The target is a BolA family transcriptional regulator from Halobacteria.

Target sequence: MESQEVSERIESEMPDADVEVVEEDHEDERSDGAHFGVVVVSDGFEGMSRVDRHRAVYDALGEAMGGEIHAVEIRARTHDEAEG

Starting antibody Fv, numbered sequentially along each chain: VH: QVQLTESGPGLVAPSQSLSITCTVSGFSLTIAGVHWVRQPPGKGLEWLVVIRLSGNTSYNSALKSRLSISKDNSKSQVFLKMNSLQTDDTAMYYCARHGSKSYWGQGTTLTVSS VL: DIELTQSPATLSVTPGDSVSLSCRASQSIINSLHWYQQKSHESPRLLIKYASTLLSGIPSRFSGSGSGTDFTLSINSVETEDFGMYFCQQMYKWPLTFGGGTKLEIK

Backbone model:
Amino acid sequence: MESQEVSERIESEMPDADVEVVEEDHEDERSDGAHFGVVVVSDGFEGMSRVDRHRAVYDALGEAMGGEIHAVEIRARTHDEAEG
Amino acid sequence: QVQLTESGPGLVAPSQSLSITCTVSGFSLTIAGVHWVRQPPGKGLEWLVVIRLSGNTSYNSALKSRLSISKDNSKSQVFLKMNSLQTDDTAMYYCARHGSKSYWGQGTTLTVSS
Amino acid sequence: DIELTQSPATLSVTPGDSVSLSCRASQSIINSLHWYQQKSHESPRLLIKYASTLLSGIPSRFSGSGSGTDFTLSINSVETEDFGMYFCQQMYKWPLTFGGGTKLEIK
Repeated sequence: MESQEVSERIESEMPDADVEVVEEDHEDERSDGAHFGVVVVSDGFEGMSRVDRHRAVYDALGEAMGGEIHAVEIRARTHDEAEG
Repeated sequence: QVQLTESGPGLVAPSQSLSITCTVSGFSLTIAGVHWVRQPPGKGLEWLVVIRLSGNTSYNSALKSRLSISKDNSKSQVFLKMNSLQTDDTAMYYCARHGSKSYWGQGTTLTVSS
Repeated sequence: DIELTQSPATLSVTPGDSVSLSCRASQSIINSLHWYQQKSHESPRLLIKYASTLLSGIPSRFSGSGSGTDFTLSINSVETEDFGMYFCQQMYKWPLTFGGGTKLEIK
């Protein structure tokens, strides 16, 4: 799975979100999935806990988690938090 | 200071194609997406299309077959193209930055008339 | 596509009156509803995001409420600068859509 497709899945479920994805290469030759760093900026996160924000992003990735996506490191912020 | 400025042909004949440019400053197209919205004279707002920072796009369902959007990050420009223009495409065309703050261009008027 | 229906189409009021503008969605959009103001010959200006969050610099006489399908923009004690068009917009599902607008005009 490519970074563009990861961002598209999140952007499809969160139209207000700004999404940046970086593929993190893993030198493990036996790994079947990709590792991604994901920054999601959405004012829909206002009033949400870190856990709930991460759950929303995981839910947007859906069945790709655990299959095509091996691991994801999420930073979920509002626009005000991202500016600070 | 964030600024968006639309530029277009002003007057176009029916059946021709539109090309409008949104030039942005004060932010990079690598950090924010841009929407196009139009408003016919005396009428409401109609969302057309977005190009996101990622390059991904979404289109108005009714206009998708006639619209395309692209950008050049190095020139800070977003391009809207619309084919097969008709008189009811006459409107003010705005570009706006995606996000939580209200950044809109001043708009550019397109008149479609023979 | 999610349809947004605004009512009334026109509100005629005297400065100092308090008003409420309605926006109804054709399906639940939770709280992903934004309110714009557009004065004559100007670009739209975002007033309220996510149904109830007032943007910085917007007067406190503006407020928003609602969730699901029914949303309200309220203006307590309308001032002369408030006359113009008001649009709701959903950002819940592609394609994005606007309501048809409510014109707030002087009586």

All structures and binding outcomes here are computed, not measured.

## Trial 1

Q: Heavy-chain S54 hydrogen-bonds to target E11, and heavy-chain S100 to target D43. Light-chain Y50 contacts target D16, D43 and G44, and light-chain L96 grazes target P15. What's the verdict on combining S54->R, S100->D, Y50->N and L96->W?

A: Very unfavourable, with much weaker predicted binding. The variant cannot be placed reliably. D100 might repel target D43, but no change is isolated.

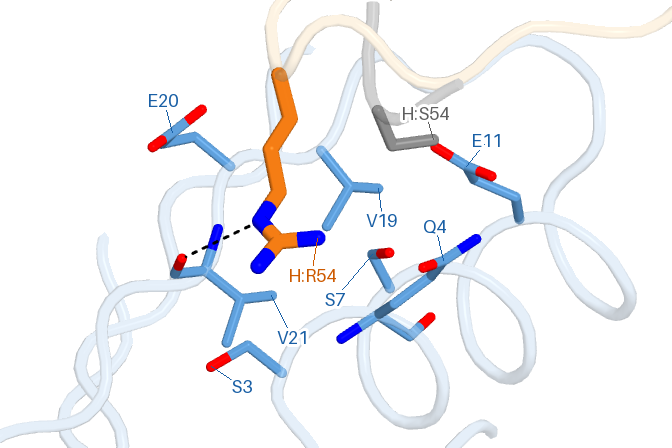
Heavy-chain S54->R near target Q4, S7 and E11, with the old side chain gray, the new orange and the target blue. The close-ups each come from a single predicted structure, whose polar contacts are dashed; a bond that most other predictions lack is treated as absent in the text.

## Trial 2

Q: Light-chain W94, in CDR-L3, rests against target S12 and P15 and hydrogen-bonds to the target E11 backbone. Is W94->F neutral for binding?

A: No, it is predicted to be beneficial and joins the parent sequence. F94 loses the hydrogen bond but keeps the packing, and light-chain L96 settles against target P15. The smaller ring may allow a closer fit around the proline.

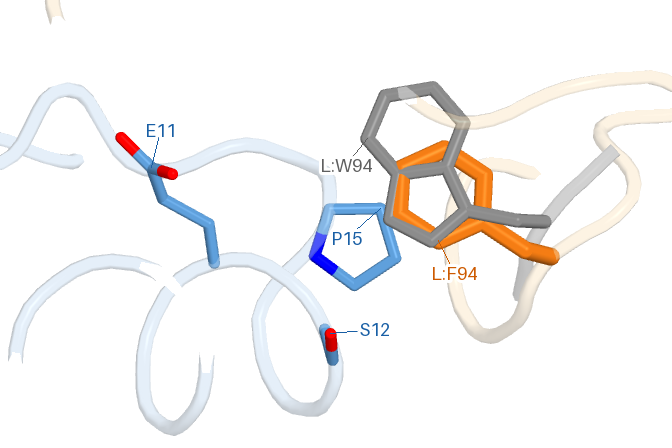
Light-chain W94->F beside target E11, S12 and P15.

## Trial 3

Q: Heavy-chain N56, in CDR-H2, hydrogen-bonds to target Q4, S7 and E11 and lies against target E8. Is N56->D expected to keep, gain or lose binding?

A: It is likely to lose a great deal, and no dependable pose emerges. Aspartate lacks the amide's hydrogen-bond donor and probably puts negative charge beside the target's glutamates.

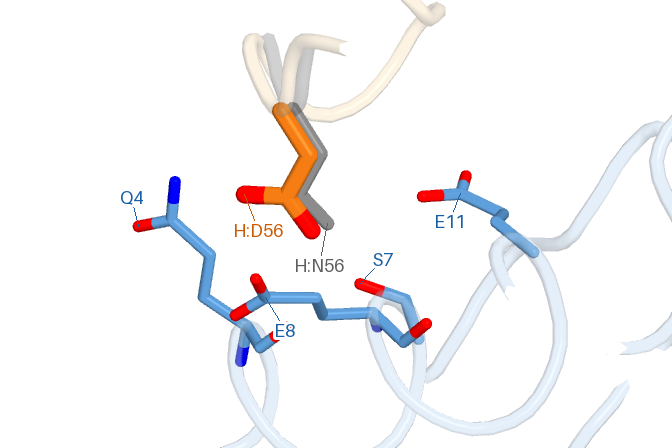
Heavy-chain N56->D laid onto the parent's pose, near target Q4, S7, E8 and E11.

## Trial 4

Q: Would heavy-chain N56->L, replacing that same hydrogen-bonding amide, be a step backward?

A: Yes, predicted binding worsens sharply. L56 leans on target E8 and E11 but forms no hydrogen bonds. Since an uncharged replacement also suffers, the amide's bonding seems to be what this helix needs.

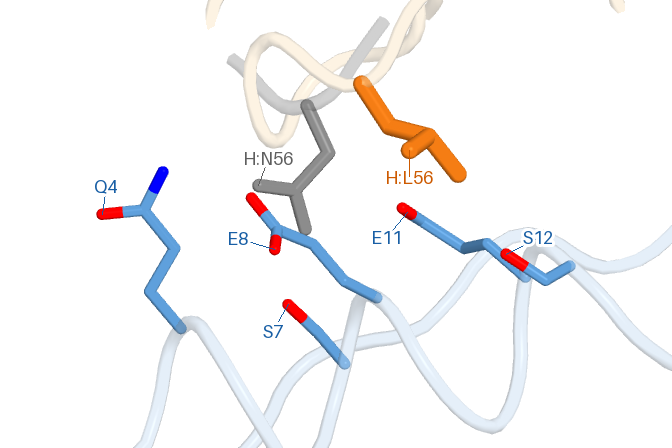
Heavy-chain N56->L near target Q4, S7, E8 and E11.

## Trial 5

Q: Heavy-chain S54, in CDR-H2, hydrogen-bonds to target E11. In what direction, if any, would S54->A move binding?

A: Predicted binding stays about where it is, and the parent sequence stands. A54 loses that bond, but its backbone bonds to target Q4, and heavy-chain K101 gains a salt bridge to target E83. The hydroxyl appears dispensable.

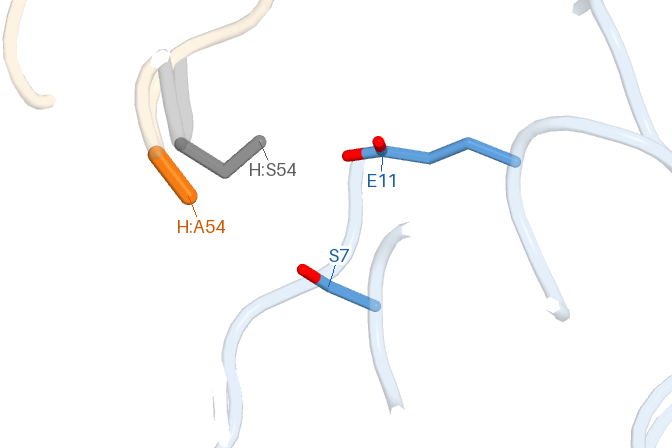
Heavy-chain S54->A near target S7 and E11.

## Trial 6

Q: Light-chain L96, in CDR-L3, sits against target P15. True or false: the L96->R variant binds less tightly than the parent sequence.

A: True, far less tightly by prediction, with no trustworthy pose. A long, charged side chain probably fits poorly against the nonpolar proline, however acidic the target is overall.

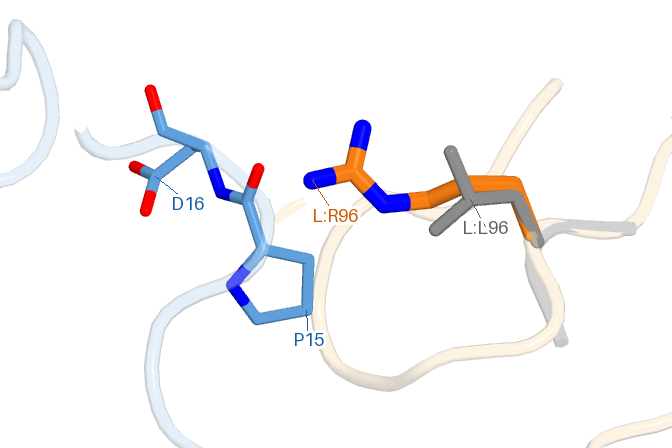
Light-chain L96->R laid onto the parent's pose, near target P15 and D16.

## Trial 7

Q: Light-chain Y92, in CDR-L3, only brushes target E13 and P15. What's the verdict on Y92->G?

A: Favourable: predicted binding improves, and G92 enters the parent sequence. It stays just as peripheral, while light-chain Y50 loses its bond to the target G44 backbone. The contacts do not explain the gain.

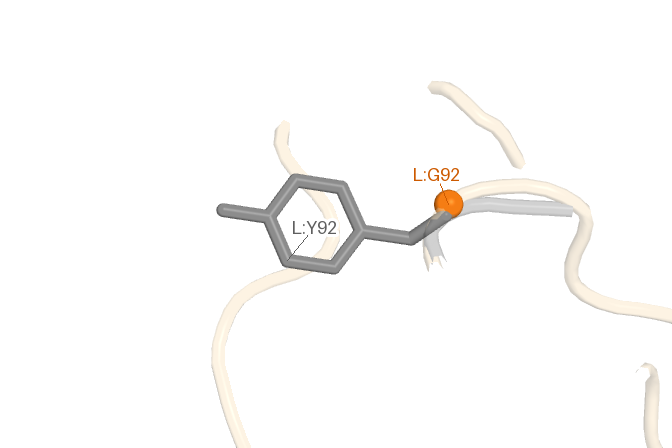
Light-chain Y92->G, with no target residue close enough to draw.

## Trial 8

Q: Light-chain M91, in CDR-L3, lies against target P15 and D16. Is M91->I a neutral change?

A: Yes, it is predicted to be about neutral, so M91 stays. I91 keeps only the target D16 contact, suggesting that reaching the proline from here matters little.

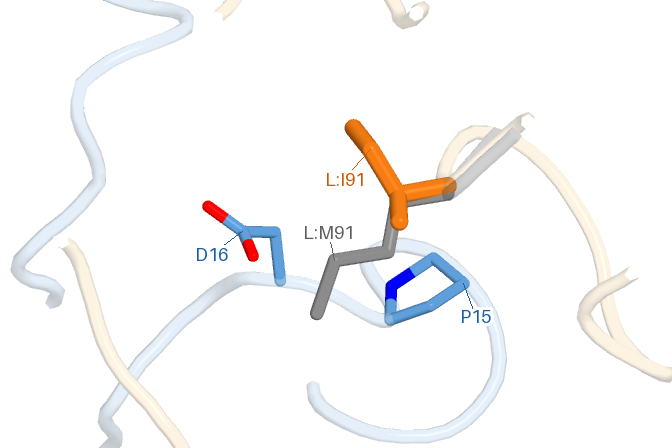
Light-chain M91->I beside target P15 and D16.

## Trial 9

Q: Heavy-chain H98, in CDR-H3, touches target D16 and hydrogen-bonds to its backbone. Should H98->W keep, gain or lose binding?

A: It is likely to lose binding. W98 makes no lasting contact with the target, so in this parent sequence the histidine's bond seems to go uncompensated.

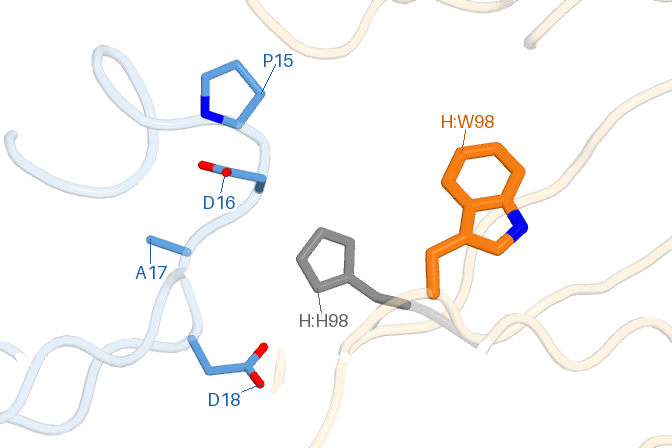
Heavy-chain H98->W near target P15, D16, A17 and D18.

## Trial 10

Q: Heavy-chain R52, in CDR-H2, lies along target E11 and hydrogen-bonds to the backbone of target E11, P15 and A17. Would R52->N be a step backward?

A: Yes, a large one in predicted binding, and the pose becomes uncertain. Asparagine is uncharged and probably too short to reach those backbone carbonyls.

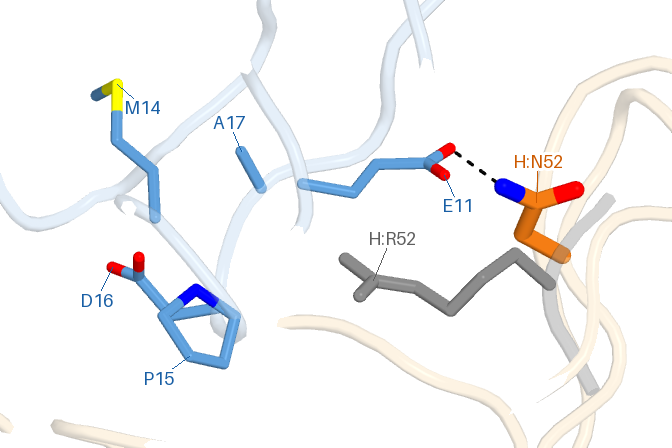
Heavy-chain R52->N near target E11, P15 and A17.

## Trial 11

Q: Heavy-chain R52 and H98 bond to the target backbone as above, and heavy-chain S100 touches target H79. Light-chain Y50, in CDR-L2, contacts target D16, D43 and G44. Which way, if any, would R52->K, H98->W, S100->A and Y50->M together move binding?

A: Upward, by prediction, and all four enter the parent sequence. K52 retains the backbone bonds to target P15 and A17, while A100 nestles against target H79, D80 and E83. M50 touches only target D43, and light-chain K49 gains a salt bridge to target D80.

W98, unfavourable alone, still has no stable contact. Closer engagement of the target's C-terminal end may offset it, but no single change can be credited.

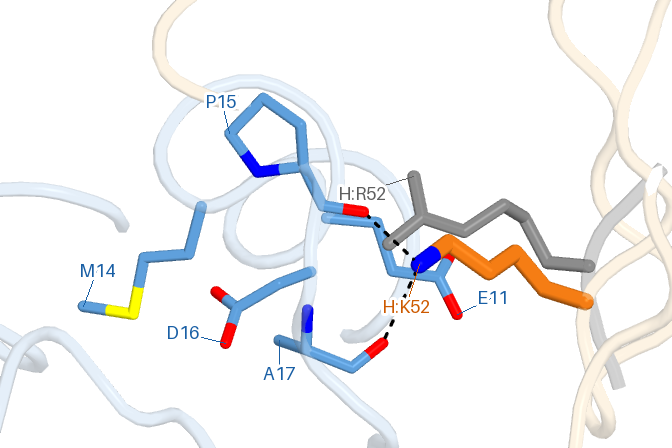
Heavy-chain R52->K near target E11, P15 and A17.

## Trial 12

Q: Heavy-chain K52 bonds to the target P15 and A17 backbone, and heavy-chain L53 covers target D18 and V19. Heavy-chain G55 skims target Q4, as light-chain G92 does target P15. True or false: combining K52->S, L53->M, G55->R and G92->A weakens binding.

A: True, it is predicted to bind less tightly. S52 bonds to target E11 instead, M53 extends to target E20, and R55 and A92 remain marginal. Heavy-chain N56 also loosens its hold on target Q4. Shortening position 52 is a plausible, unproven cause.

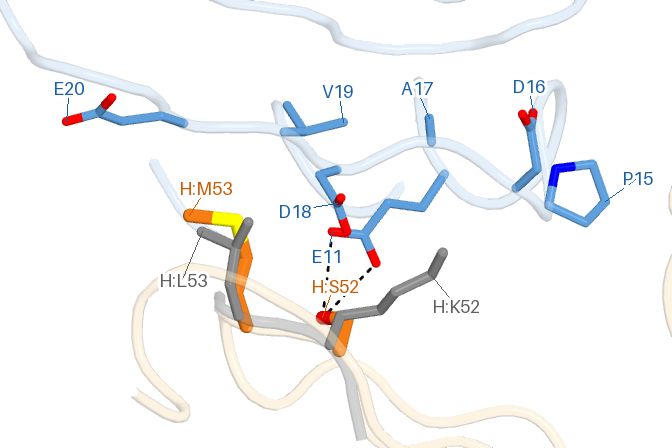
Heavy-chain L53->M and K52->S near target E11, P15, A17, D18, V19 and E20.

## Trial 13

Q: Heavy-chain I31, in CDR-H1, makes glancing contact with target D18. What's the verdict on I31->D?

A: Neutral. Predicted binding is essentially unchanged, and I31 stays. D31 is probably too peripheral for its charge to matter, though heavy-chain L53 loses contact with target V19.

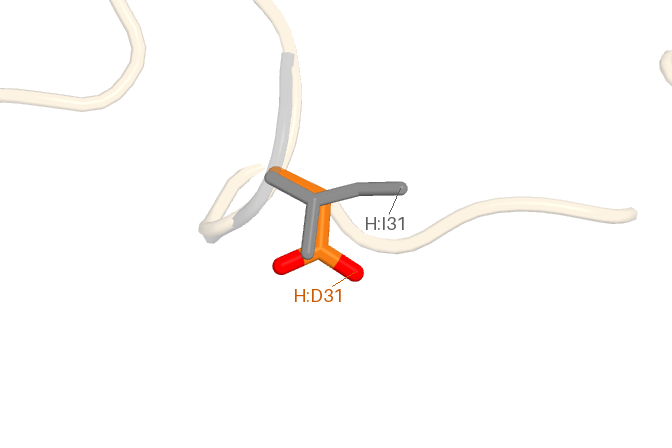
Heavy-chain I31->D, with no target residue close enough to draw.

## Trial 14

Q: Heavy-chain L53 covers target D18 and V19, and heavy-chain S54 bonds to target Q4 and E11. Heavy-chain G55 grazes target Q4, as light-chain K93 does target P15. Is combining L53->Y, S54->Y, G55->P and K93->S neutral?

A: No, it is predicted to be detrimental. Y54 spreads across target S3, Q4, S7 and V21, but Y53 loses its packing and heavy-chain N56 its bond to target S7. P55 and S93 contribute little contact. Together, the changes may distort CDR-H2.

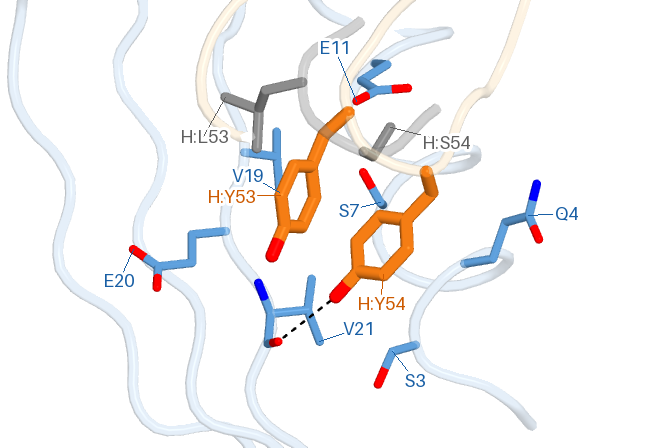
Heavy-chain S54->Y and L53->Y near target Q4, S7, E11, V19 and V21.

## Trial 15

Q: Heavy-chain N56 bonds to target Q4, S7 and E11, heavy-chain G99 skirts target D43 and H79, and heavy-chain A100 meets target H79, D80 and E83. Light-chain F94 rests on target P15. Would N56->F, G99->L, A100->S and F94->I together keep, gain or lose binding?

A: They are likely to lose much of it, leaving no credible pose. Removing N56 fits the earlier losses there, though the other changes may contribute.

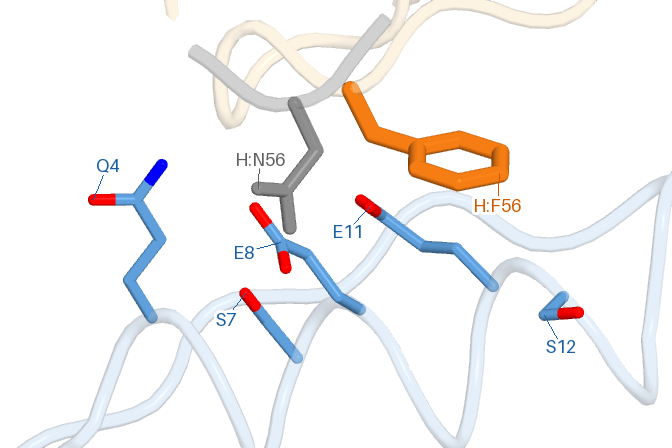
Heavy-chain N56->F near target Q4, S7, E8 and E11.

## What this target wants

The best design comes from trial 11 and is predicted to bind far better than the start. It carries heavy-chain R52->K, H98->W and S100->A, with light-chain Y50->M, Y92->G and W94->F.

Final sequence: VH: QVQLTESGPGLVAPSQSLSITCTVSGFSLTIAGVHWVRQPPGKGLEWLVVIKLSGNTSYNSALKSRLSISKDNSKSQVFLKMNSLQTDDTAMYYCARWGAKSYWGQGTTLTVSS VL: DIELTQSPATLSVTPGDSVSLSCRASQSIINSLHWYQQKSHESPRLLIKMASTLLSGIPSRFSGSGSGTDFTLSINSVETEDFGMYFCQQMGKFPLTFGGGTKLEIK

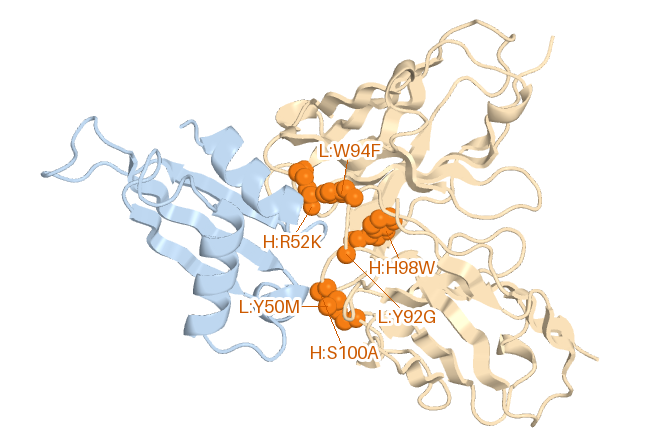
The final complex, with the target pale blue, the binder pale orange and changed side chains as orange spheres.

The predictions favour an amide at heavy-chain 56, bonding to target Q4, S7 and E11, and a long, positive side chain at heavy-chain 52, reaching the target P15 and A17 backbone. Around target P15 and D16, they favour nonpolar light-chain residues: phenylalanine at 94, leucine at 96, and methionine or isoleucine at 91. Glycine is preferred to tyrosine at light-chain 92.

With less direct evidence, they support heavy-chain L53 against target D18 and V19, a small heavy-chain residue at 100 near target H79, and light-chain framework K49 pairing with target D43 and D80.

They disfavour acidic or hydrophobic replacements for heavy-chain N56, short side chains at heavy-chain 52, arginine at light-chain 96, and heavy-chain H98->W on its own.